# Swapping side chains on a minibinder for a DUF306 protein

Our target was a DUF306 domain-containing protein from Thalassospira, or possibly one domain of it.

Target sequence: MRKATSLTFAAFGIASSLWLAGCAATTKPAEEKSPADWSAIADRDWQLMRIEAKDKTLMPMTPILASINFTKDGKVAGSTGCNRYFGNYTRNDTALDVSPLGSTKMMCMENAMEIEDAFIAAMADVKGWKLQEDDLMLVDASNKSIMTFEQIKP

Starting minibinder: DEEEADAFMEEEFEKFKKSYLEFLEITGDPELRERMVNNFIRLLKKFAKPGIAEKYIKKIEELMQ

Predicted structure:
Amino acid sequence: MRKATSLTFAAFGIASSLWLAGCAATTKPAEEKSPADWSAIADRDWQLMRIEAKDKTLMPMTPILASINFTKDGKVAGSTGCNRYFGNYTRNDTALDVSPLGSTKMMCMENAMEIEDAFIAAMADVKGWKLQEDDLMLVDASNKSIMTFEQIKP
Amino acid sequence: DEEEADAFMEEEFEKFKKSYLEFLEITGDPELRERMVNNFIRLLKKFAKPGIAEKYIKKIEELMQ
């Protein structure tokens, strides 16, 4: 006695097509994920605490520290510790893409210029972000943290 | 390891000391000087183990005398 294994062709072909079409129509774009975590970062001032670039770690020890603000409308701006800078960014979940930055061109003391150069170079390598223990970390393409920020309280 | 962390912090302290002394020679502005010191103390407390942080905070206090 054969089992009702013939049910496989009827349920398989027709019903599956209908359900697949319905499911495909309701699939959410990966881009619809809630930005709740980004709302903890955007439109706030963040102060640079450390740069971890290539072969060295820099801790900024100048009177004015570098800072960053990501506006909700896709602008990024702040201080390098010496100059003001500005640009644009896009975000997809934890991925970030920061445009080449424009800046003022004032000269400062050598230690501030070293931090400015390292900060601008690190910003060009940013490909993502994460928030750890209330610190903002910007990461490179390998998901390695390259800059750490604390929020500047209002 | 603690020896590596201490060697790193010694190097960072020497950079701070050089910058601090240069800053005094150029301007000596008390408000900016206080910011420099407070910024480095904040970094020590954030990134160094408590014993190492305490060690270098004492060295900063000695430098300011």
């Amino acid at each position: 006695m054969r089992k009702a294994t013939s049910l496989t062709f009827a349920a398989f072909g027709i019903a599956s097509s209908l359900w697949l079409a319905g499911c495909a129509a309701t699939t959410k774009p990966a881009e619809e994920k809630s930005p709740a975590d980004w709302s903890a970062i955007a439109d706030r001032d963040w102060q640079l605490m450390r740069i971890e670039a290539k072969d060295k770690t820099l801790m900024p020890m100048t009177p004015i520290l570098a800072s960053i603000n990501f506006t909700k409308d896709g602008k990024v701006a702040g201080s390098t510790g010496c100059n003001r800078y500005f640009g644009n960014y896009t975000r997809n979940d934890t991925a970030l893409d920061v445009s080449p930055l424009g800046s003022t061109k004032m000269m400062c003391m050598e230690n501030a210029m070293e931090i400015e150069d390292a900060f601008i170079a690190a910003m060009a390598d940013v490909k993502g972000w994460k928030l750890q223990e209330d610190d903002l970390m910007l990461v490179d393409a390998s998901n390695k943290s390259i800059m750490t920020f604390e929020q500047i309280k209002p | 390891d603690e020896e590596e962390a201490d060697a790193f912090m010694e190097e960072e302290f020497e950079k701070f000391k050089k910058s601090y002394l240069e800053f005094l020679e150029i301007t000596g502005d008390p408000e900016l000087r206080e910011r420099m010191v407070n910024n480095f103390i904040r970094l020590l407390k954030k990134f160094a183990k408590p014993g190492i942080a305490e060690k270098y905070i004492k060295k900063i206090e000695e430098l300011m005398q």

Every structure and binding effect here was predicted by computation, and none was measured.

## Round 1: Phenylalanine 23 to isoleucine

Following the swap of phenylalanine 23 to isoleucine, in the binder's first helix, the predicted complex was more stable. Both side chains rested on the target's Pro63 and Met109, so perhaps the smaller, branched one fitted that hydrophobic patch better. Elsewhere, binder Lys15 and Lys18 gained salt bridges to target Glu114 and Glu110, respectively. This became the parent sequence, the design on which further swaps were made.

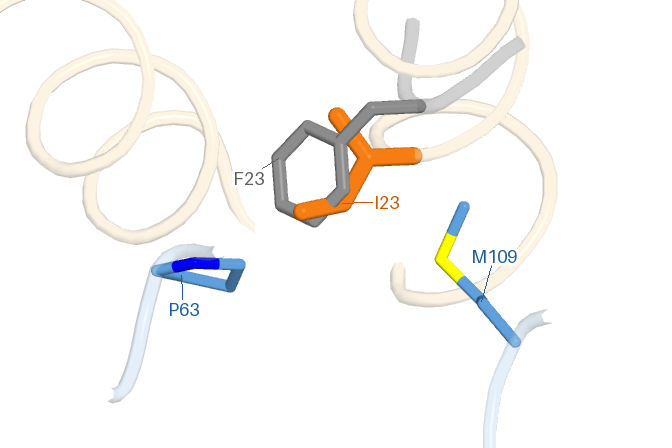
Phenylalanine 23 to isoleucine, with the old side chain gray, the new one orange, and target Pro63 and Met109 blue. The close-ups each come from a single predicted structure, whose polar contacts are dashed; the discussion ignores those that don't recur across predictions.

## Round 2: Lysine 46 to arginine

For lysine 46 to arginine, in the second helix, the computed verdict was worse binding. Arginine kept the salt bridges to target Asp135 and Glu150 but lost lysine's packing against Glu150, and binder Arg42 let go of target Gln47 and Met49. Charge alone was apparently not enough, and the broader tip may have disturbed its neighbor. Lysine stayed.

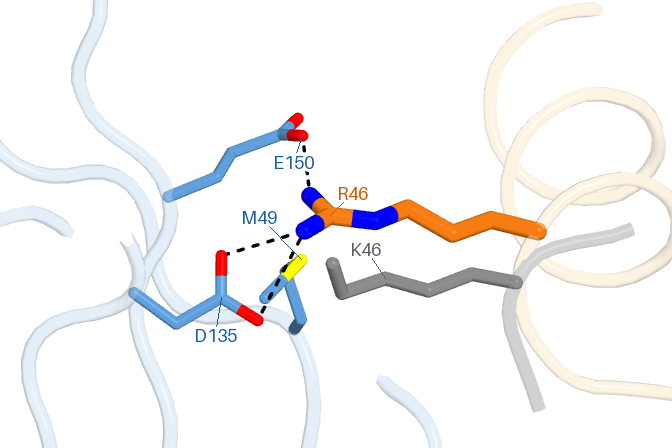
Lysine 46 to arginine, beside target Met49, Asp135 and Glu150.

## Round 3: Serine 19 to tyrosine

Serine 19 to tyrosine, in the first helix, was a large predicted improvement. Serine had made a hydrogen bond to target Asn111, whereas tyrosine lay against that residue. Burying a broad ring plausibly outweighed losing both the hydrogen bond and the salt bridge from binder Lys15 to target Glu114. Tyr19 joined the parent sequence.

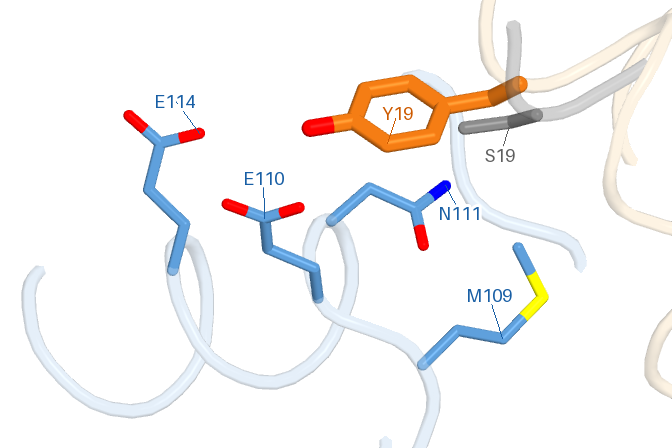
Serine 19 to tyrosine, with target Met109, Glu110, Asn111 and Glu114.

## Round 4: Leucine 43 to phenylalanine

If you changed leucine 43 to phenylalanine, in the second helix, modelled binding stayed about where it was. The ring still met target Met59 and Pro60 but traded Met49 for Arg50. Other contacts came and went across the interface, perhaps cancelling out, and the parent sequence kept leucine.

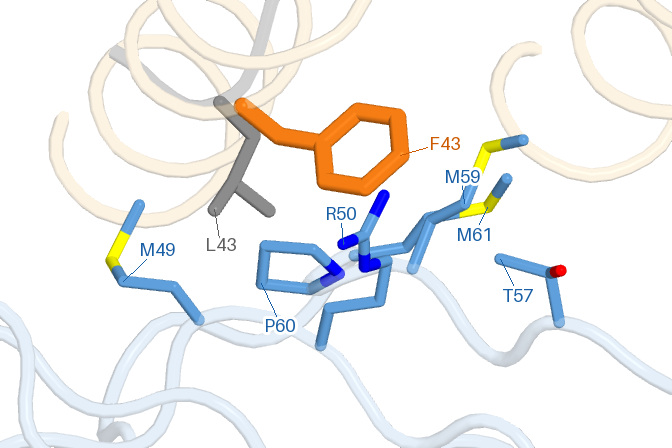
Leucine 43 to phenylalanine, among target Met49, Arg50, Thr57, Met59, Pro60 and Met61.

## Round 5: Leucine 32 to valine

After leucine 32 to valine, also in the second helix, the predicted interface was less stable. Either residue touched target Pro63, and binder Lys15 and Met36 even gained contact with target Met61. The contacts did not explain the decline, and the swap was dropped.

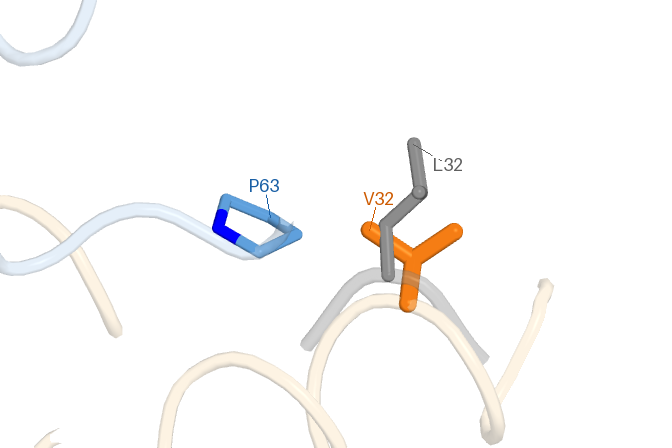
Leucine 32 to valine, next to target Pro63.

## Round 6: Phenylalanine 8 to tryptophan and isoleucine 26 to aspartate

When phenylalanine 8 to tryptophan and isoleucine 26 to aspartate entered the first helix together, predicted binding declined sharply. Tryptophan covered target Thr57 and Met59 as phenylalanine had. Aspartate lost isoleucine's hold on target Met109, and binder Glu12 came off target Met61. You might suspect the aspartate, since a short, charged side chain is a poor partner for methionine, but neither swap was tested alone. Neither was kept.

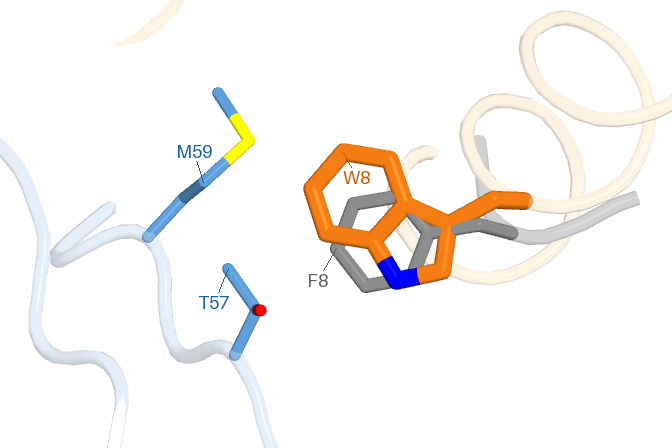
Phenylalanine 8 to tryptophan, with target Thr57 and Met59.

## Round 7: Phenylalanine 47 to tyrosine

Following phenylalanine 47 to tyrosine, in the second helix, the modelled complex was far less stable. The ring remained against target Met49 and Arg50, but binder Arg42 lost its salt bridge to target Glu150, and binder Lys46 left target Met49. A hydroxyl is costly to bury without a partner, and accommodating this one may have unsettled those neighbors. Phenylalanine stayed.

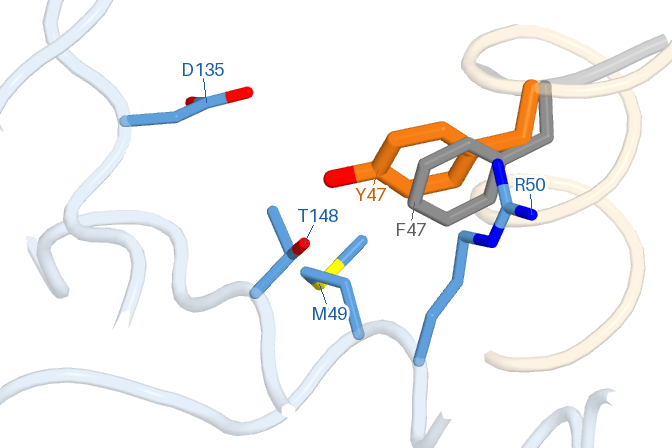
Phenylalanine 47 to tyrosine, near target Met49, Arg50, Asp135 and Thr148.

## Round 8: Lysine 46 to glycine

The computed verdict on lysine 46 to glycine was much worse binding. This variant could not be placed reliably on the target, so we had no new contacts to read. Glycine removed the side chain that had paired with target Asp135 and Glu150 and leaned on Met49, and it may also have loosened the second helix. The parent sequence was unchanged.

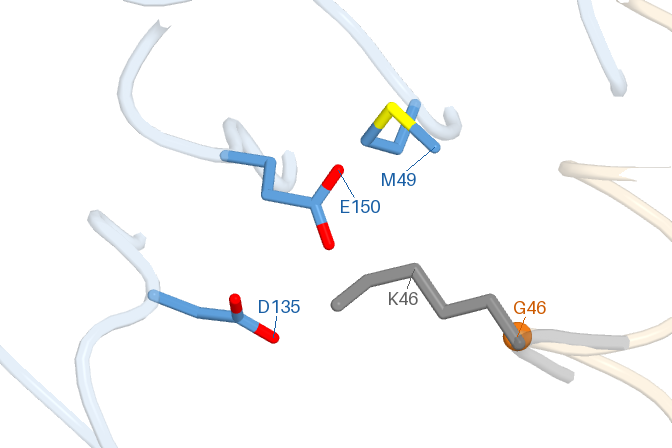
Lysine 46 to glycine, overlaid on the earlier design's pose, with target Met49, Asp135 and Glu150.

## Round 9: Glutamate 12 to glutamine and lysine 49 to arginine

Glutamate 12 to glutamine, together with lysine 49 to arginine, was a predicted improvement. In the first helix, Gln12 reached target Met59 as well as Met61, while binder Lys15 settled against Met61 and recovered its salt bridge to target Glu114. The binder's position 49, in a loop, made no lasting contact before or after. A neutral amide may have suited the methionines better than a charge, though the credit could not be divided. Both swaps entered the parent sequence.

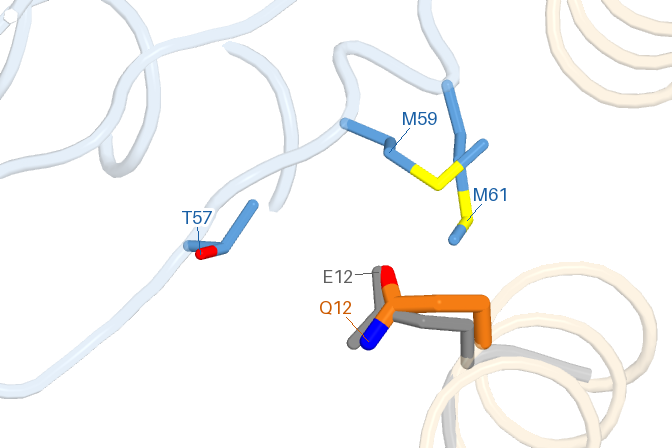
Glutamate 12 to glutamine, beside target Thr57, Met59 and Met61.

## Round 10: Glutamate 34 to lysine

If you swapped glutamate 34 to lysine, expected binding was essentially unchanged. Neither residue at this second-helix position engaged the target consistently, which probably explains why reversing the charge mattered so little. Glutamate remained.

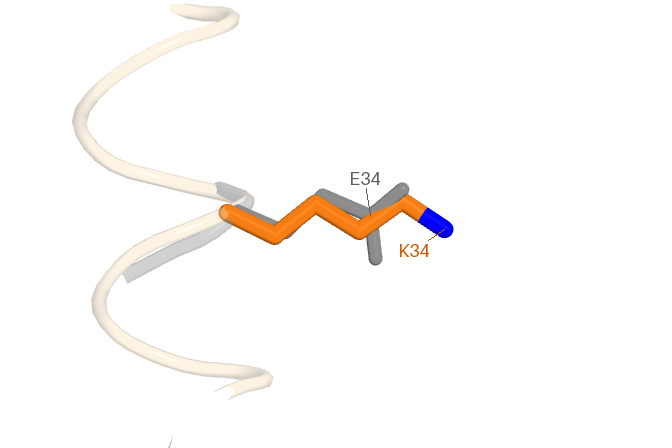
Glutamate 34 to lysine, with no target residue near enough to draw.

## Round 11: Leucine 32 to alanine

After leucine 32 to alanine, the modelled interface was about as stable as before. Even a methyl group still reached target Pro63, so valine's earlier setback was unlikely to reflect lost bulk alone. One possibility is that leucine and alanine both sit comfortably in a helix, while valine, branched close to the backbone, does so less readily. Leucine was retained.

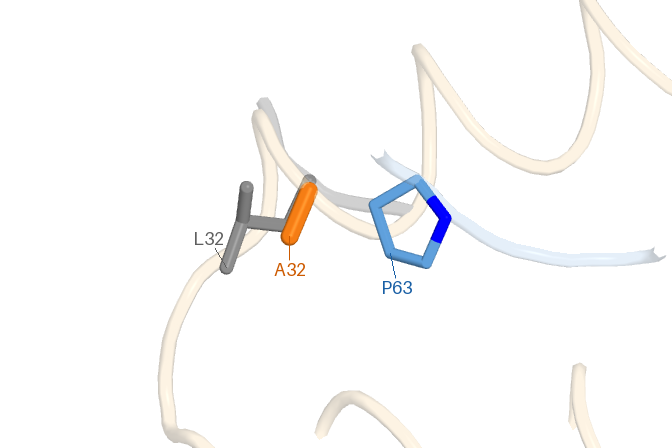
Leucine 32 to alanine, next to target Pro63.

## Round 12: Isoleucine 23 to glutamate

When isoleucine 23 to glutamate was introduced into the parent sequence, predicted binding declined. Glutamate lost target Pro63 and only grazed Met109. Binder Ile26 also slipped off Met109, and binder Met36 off target Thr62. This patch had accommodated phenylalanine and preferred isoleucine, and it seemed to offer a carboxylate little in return for shedding water. Isoleucine stayed.

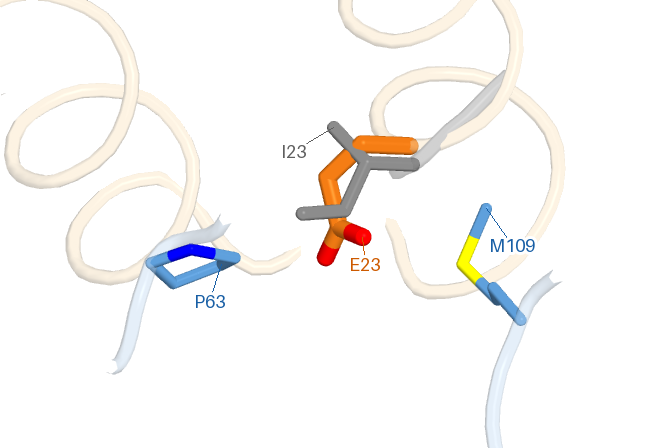
Isoleucine 23 to glutamate, with target Pro63 and Met109.

## Round 13: Arginine 35 to leucine

Arginine 35 to leucine, in the second helix, was roughly a wash in the predictions. Leucine lay against target Pro63 just as arginine had, suggesting that this contact relied on the carbon portion of the side chain and had little need of its charge. The swap was not carried forward.

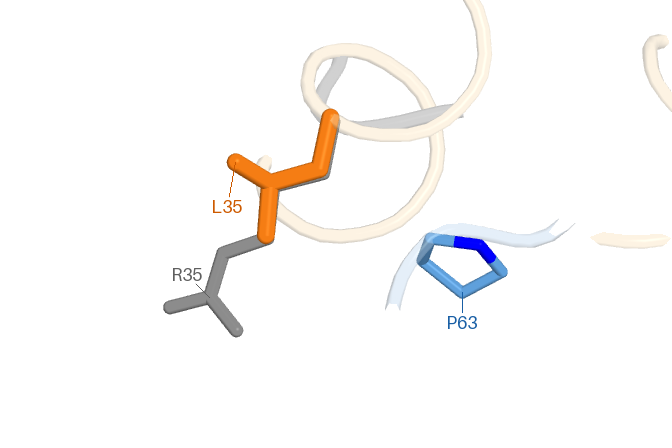
Arginine 35 to leucine, beside target Pro63.

## Round 14: Leucine 32 to alanine and arginine 35 to leucine

With leucine 32 to alanine and arginine 35 to leucine combined, the computed complex was about equally stable. Both positions still touched target Pro63, so neither original side chain appeared to have been covering for the loss of the other. The parent sequence stood.

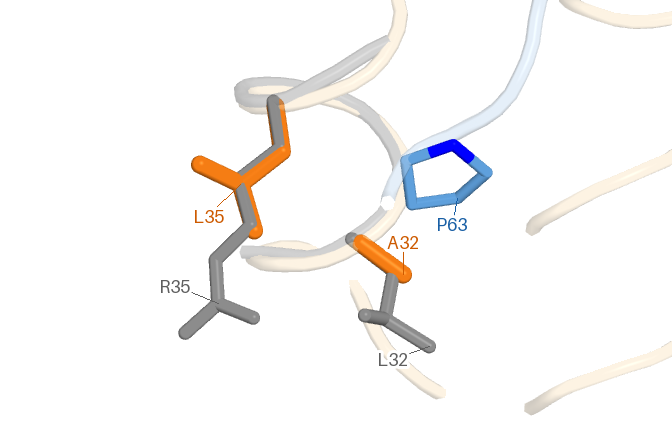
Leucine 32 to alanine and arginine 35 to leucine, around target Pro63.

## Round 15: Arginine 42 to tyrosine

For arginine 42 to tyrosine, in the second helix, the predicted verdict was far weaker binding. Arginine had formed a hydrogen bond with target Gln47 and a salt bridge with Glu150. Tyrosine kept the contact with target Met49 and both touched and hydrogen-bonded to Glu150, but gave up Gln47 and the charge pairing. Farther off, binder Ile23 left target Pro63 and binder Ile26 left target Met109, so arginine may have helped seat the whole binder. It was retained.

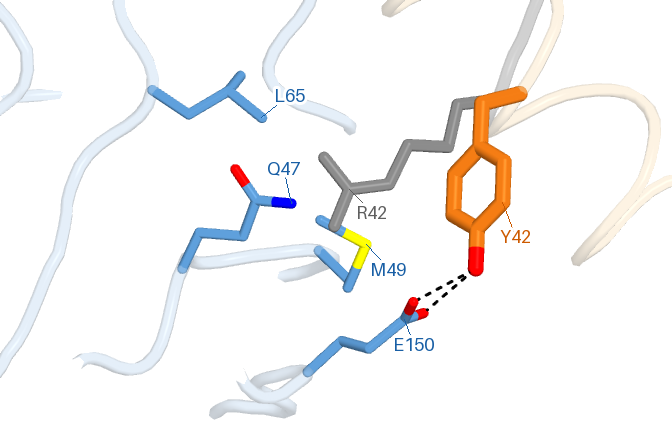
Arginine 42 to tyrosine, among target Gln47, Met49, Leu65 and Glu150.

## Round 16: Lysine 18 to methionine

If you changed lysine 18 to methionine, in the first helix, modelled binding fell steeply. Lysine had formed a salt bridge with target Glu110, while methionine, similar in length but uncharged, found no stable partner. That pointed to the charge as the useful feature. Binder Phe47 gained target Met59, and binder Met36 lost target Thr62. The swap was discarded.

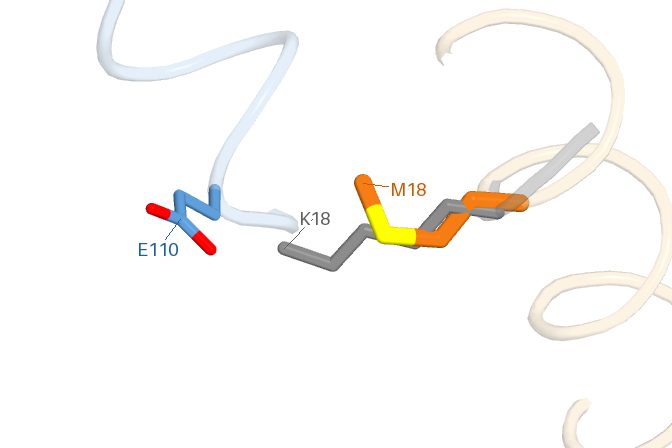
Lysine 18 to methionine, beside target Glu110.

## What this target wanted from a binder

The best design overall came from round 9, and it was predicted to bind far better than the start, with a confidently modelled interface. It carried phenylalanine 23 to isoleucine, serine 19 to tyrosine, glutamate 12 to glutamine and lysine 49 to arginine.

Its sequence: DEEEADAFMEEQFEKFKKYYLEILEITGDPELRERMVNNFIRLLKKFARPGIAEKYIKKIEELMQ

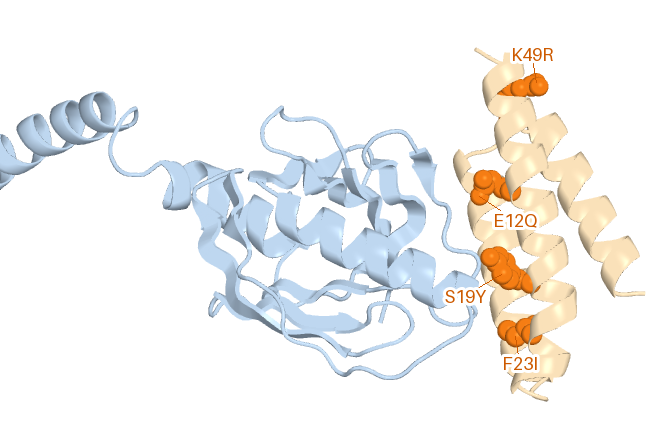
The whole final complex, with the target pale blue, the binder pale orange and the side chains that differ from the start as orange spheres.

The predictions favored a largely hydrophobic face laid across the target's methionines and prolines. Binder Phe8, Met9, Gln12, Met36, Phe40 and Leu43 covered the target stretch from Thr57 to Pro63, and binder Asn39 hydrogen-bonded to its backbone, although several of these were never varied. Binder Ile23 and Ile26 met target Met109, with isoleucine the best residue tried at 23. Tyrosine was strongly preferred to serine at 19, against target Asn111, and phenylalanine to tyrosine at 47, against target Met49 and Arg50.

Around that face, the predictions favored positive side chains paired with the target's acids: binder Lys18 with Glu110, Arg42 with Glu150, and Lys46 with Asp135 and Glu150. They left some freedom at binder positions 34, 35 and 43, and allowed alanine at 32. They argued against valine at 32, an acid at 23 and possibly 26, a hydroxyl on the ring at 47, and giving up the positive charge at 18, 42 or 46. At 46, even arginine fell short of lysine.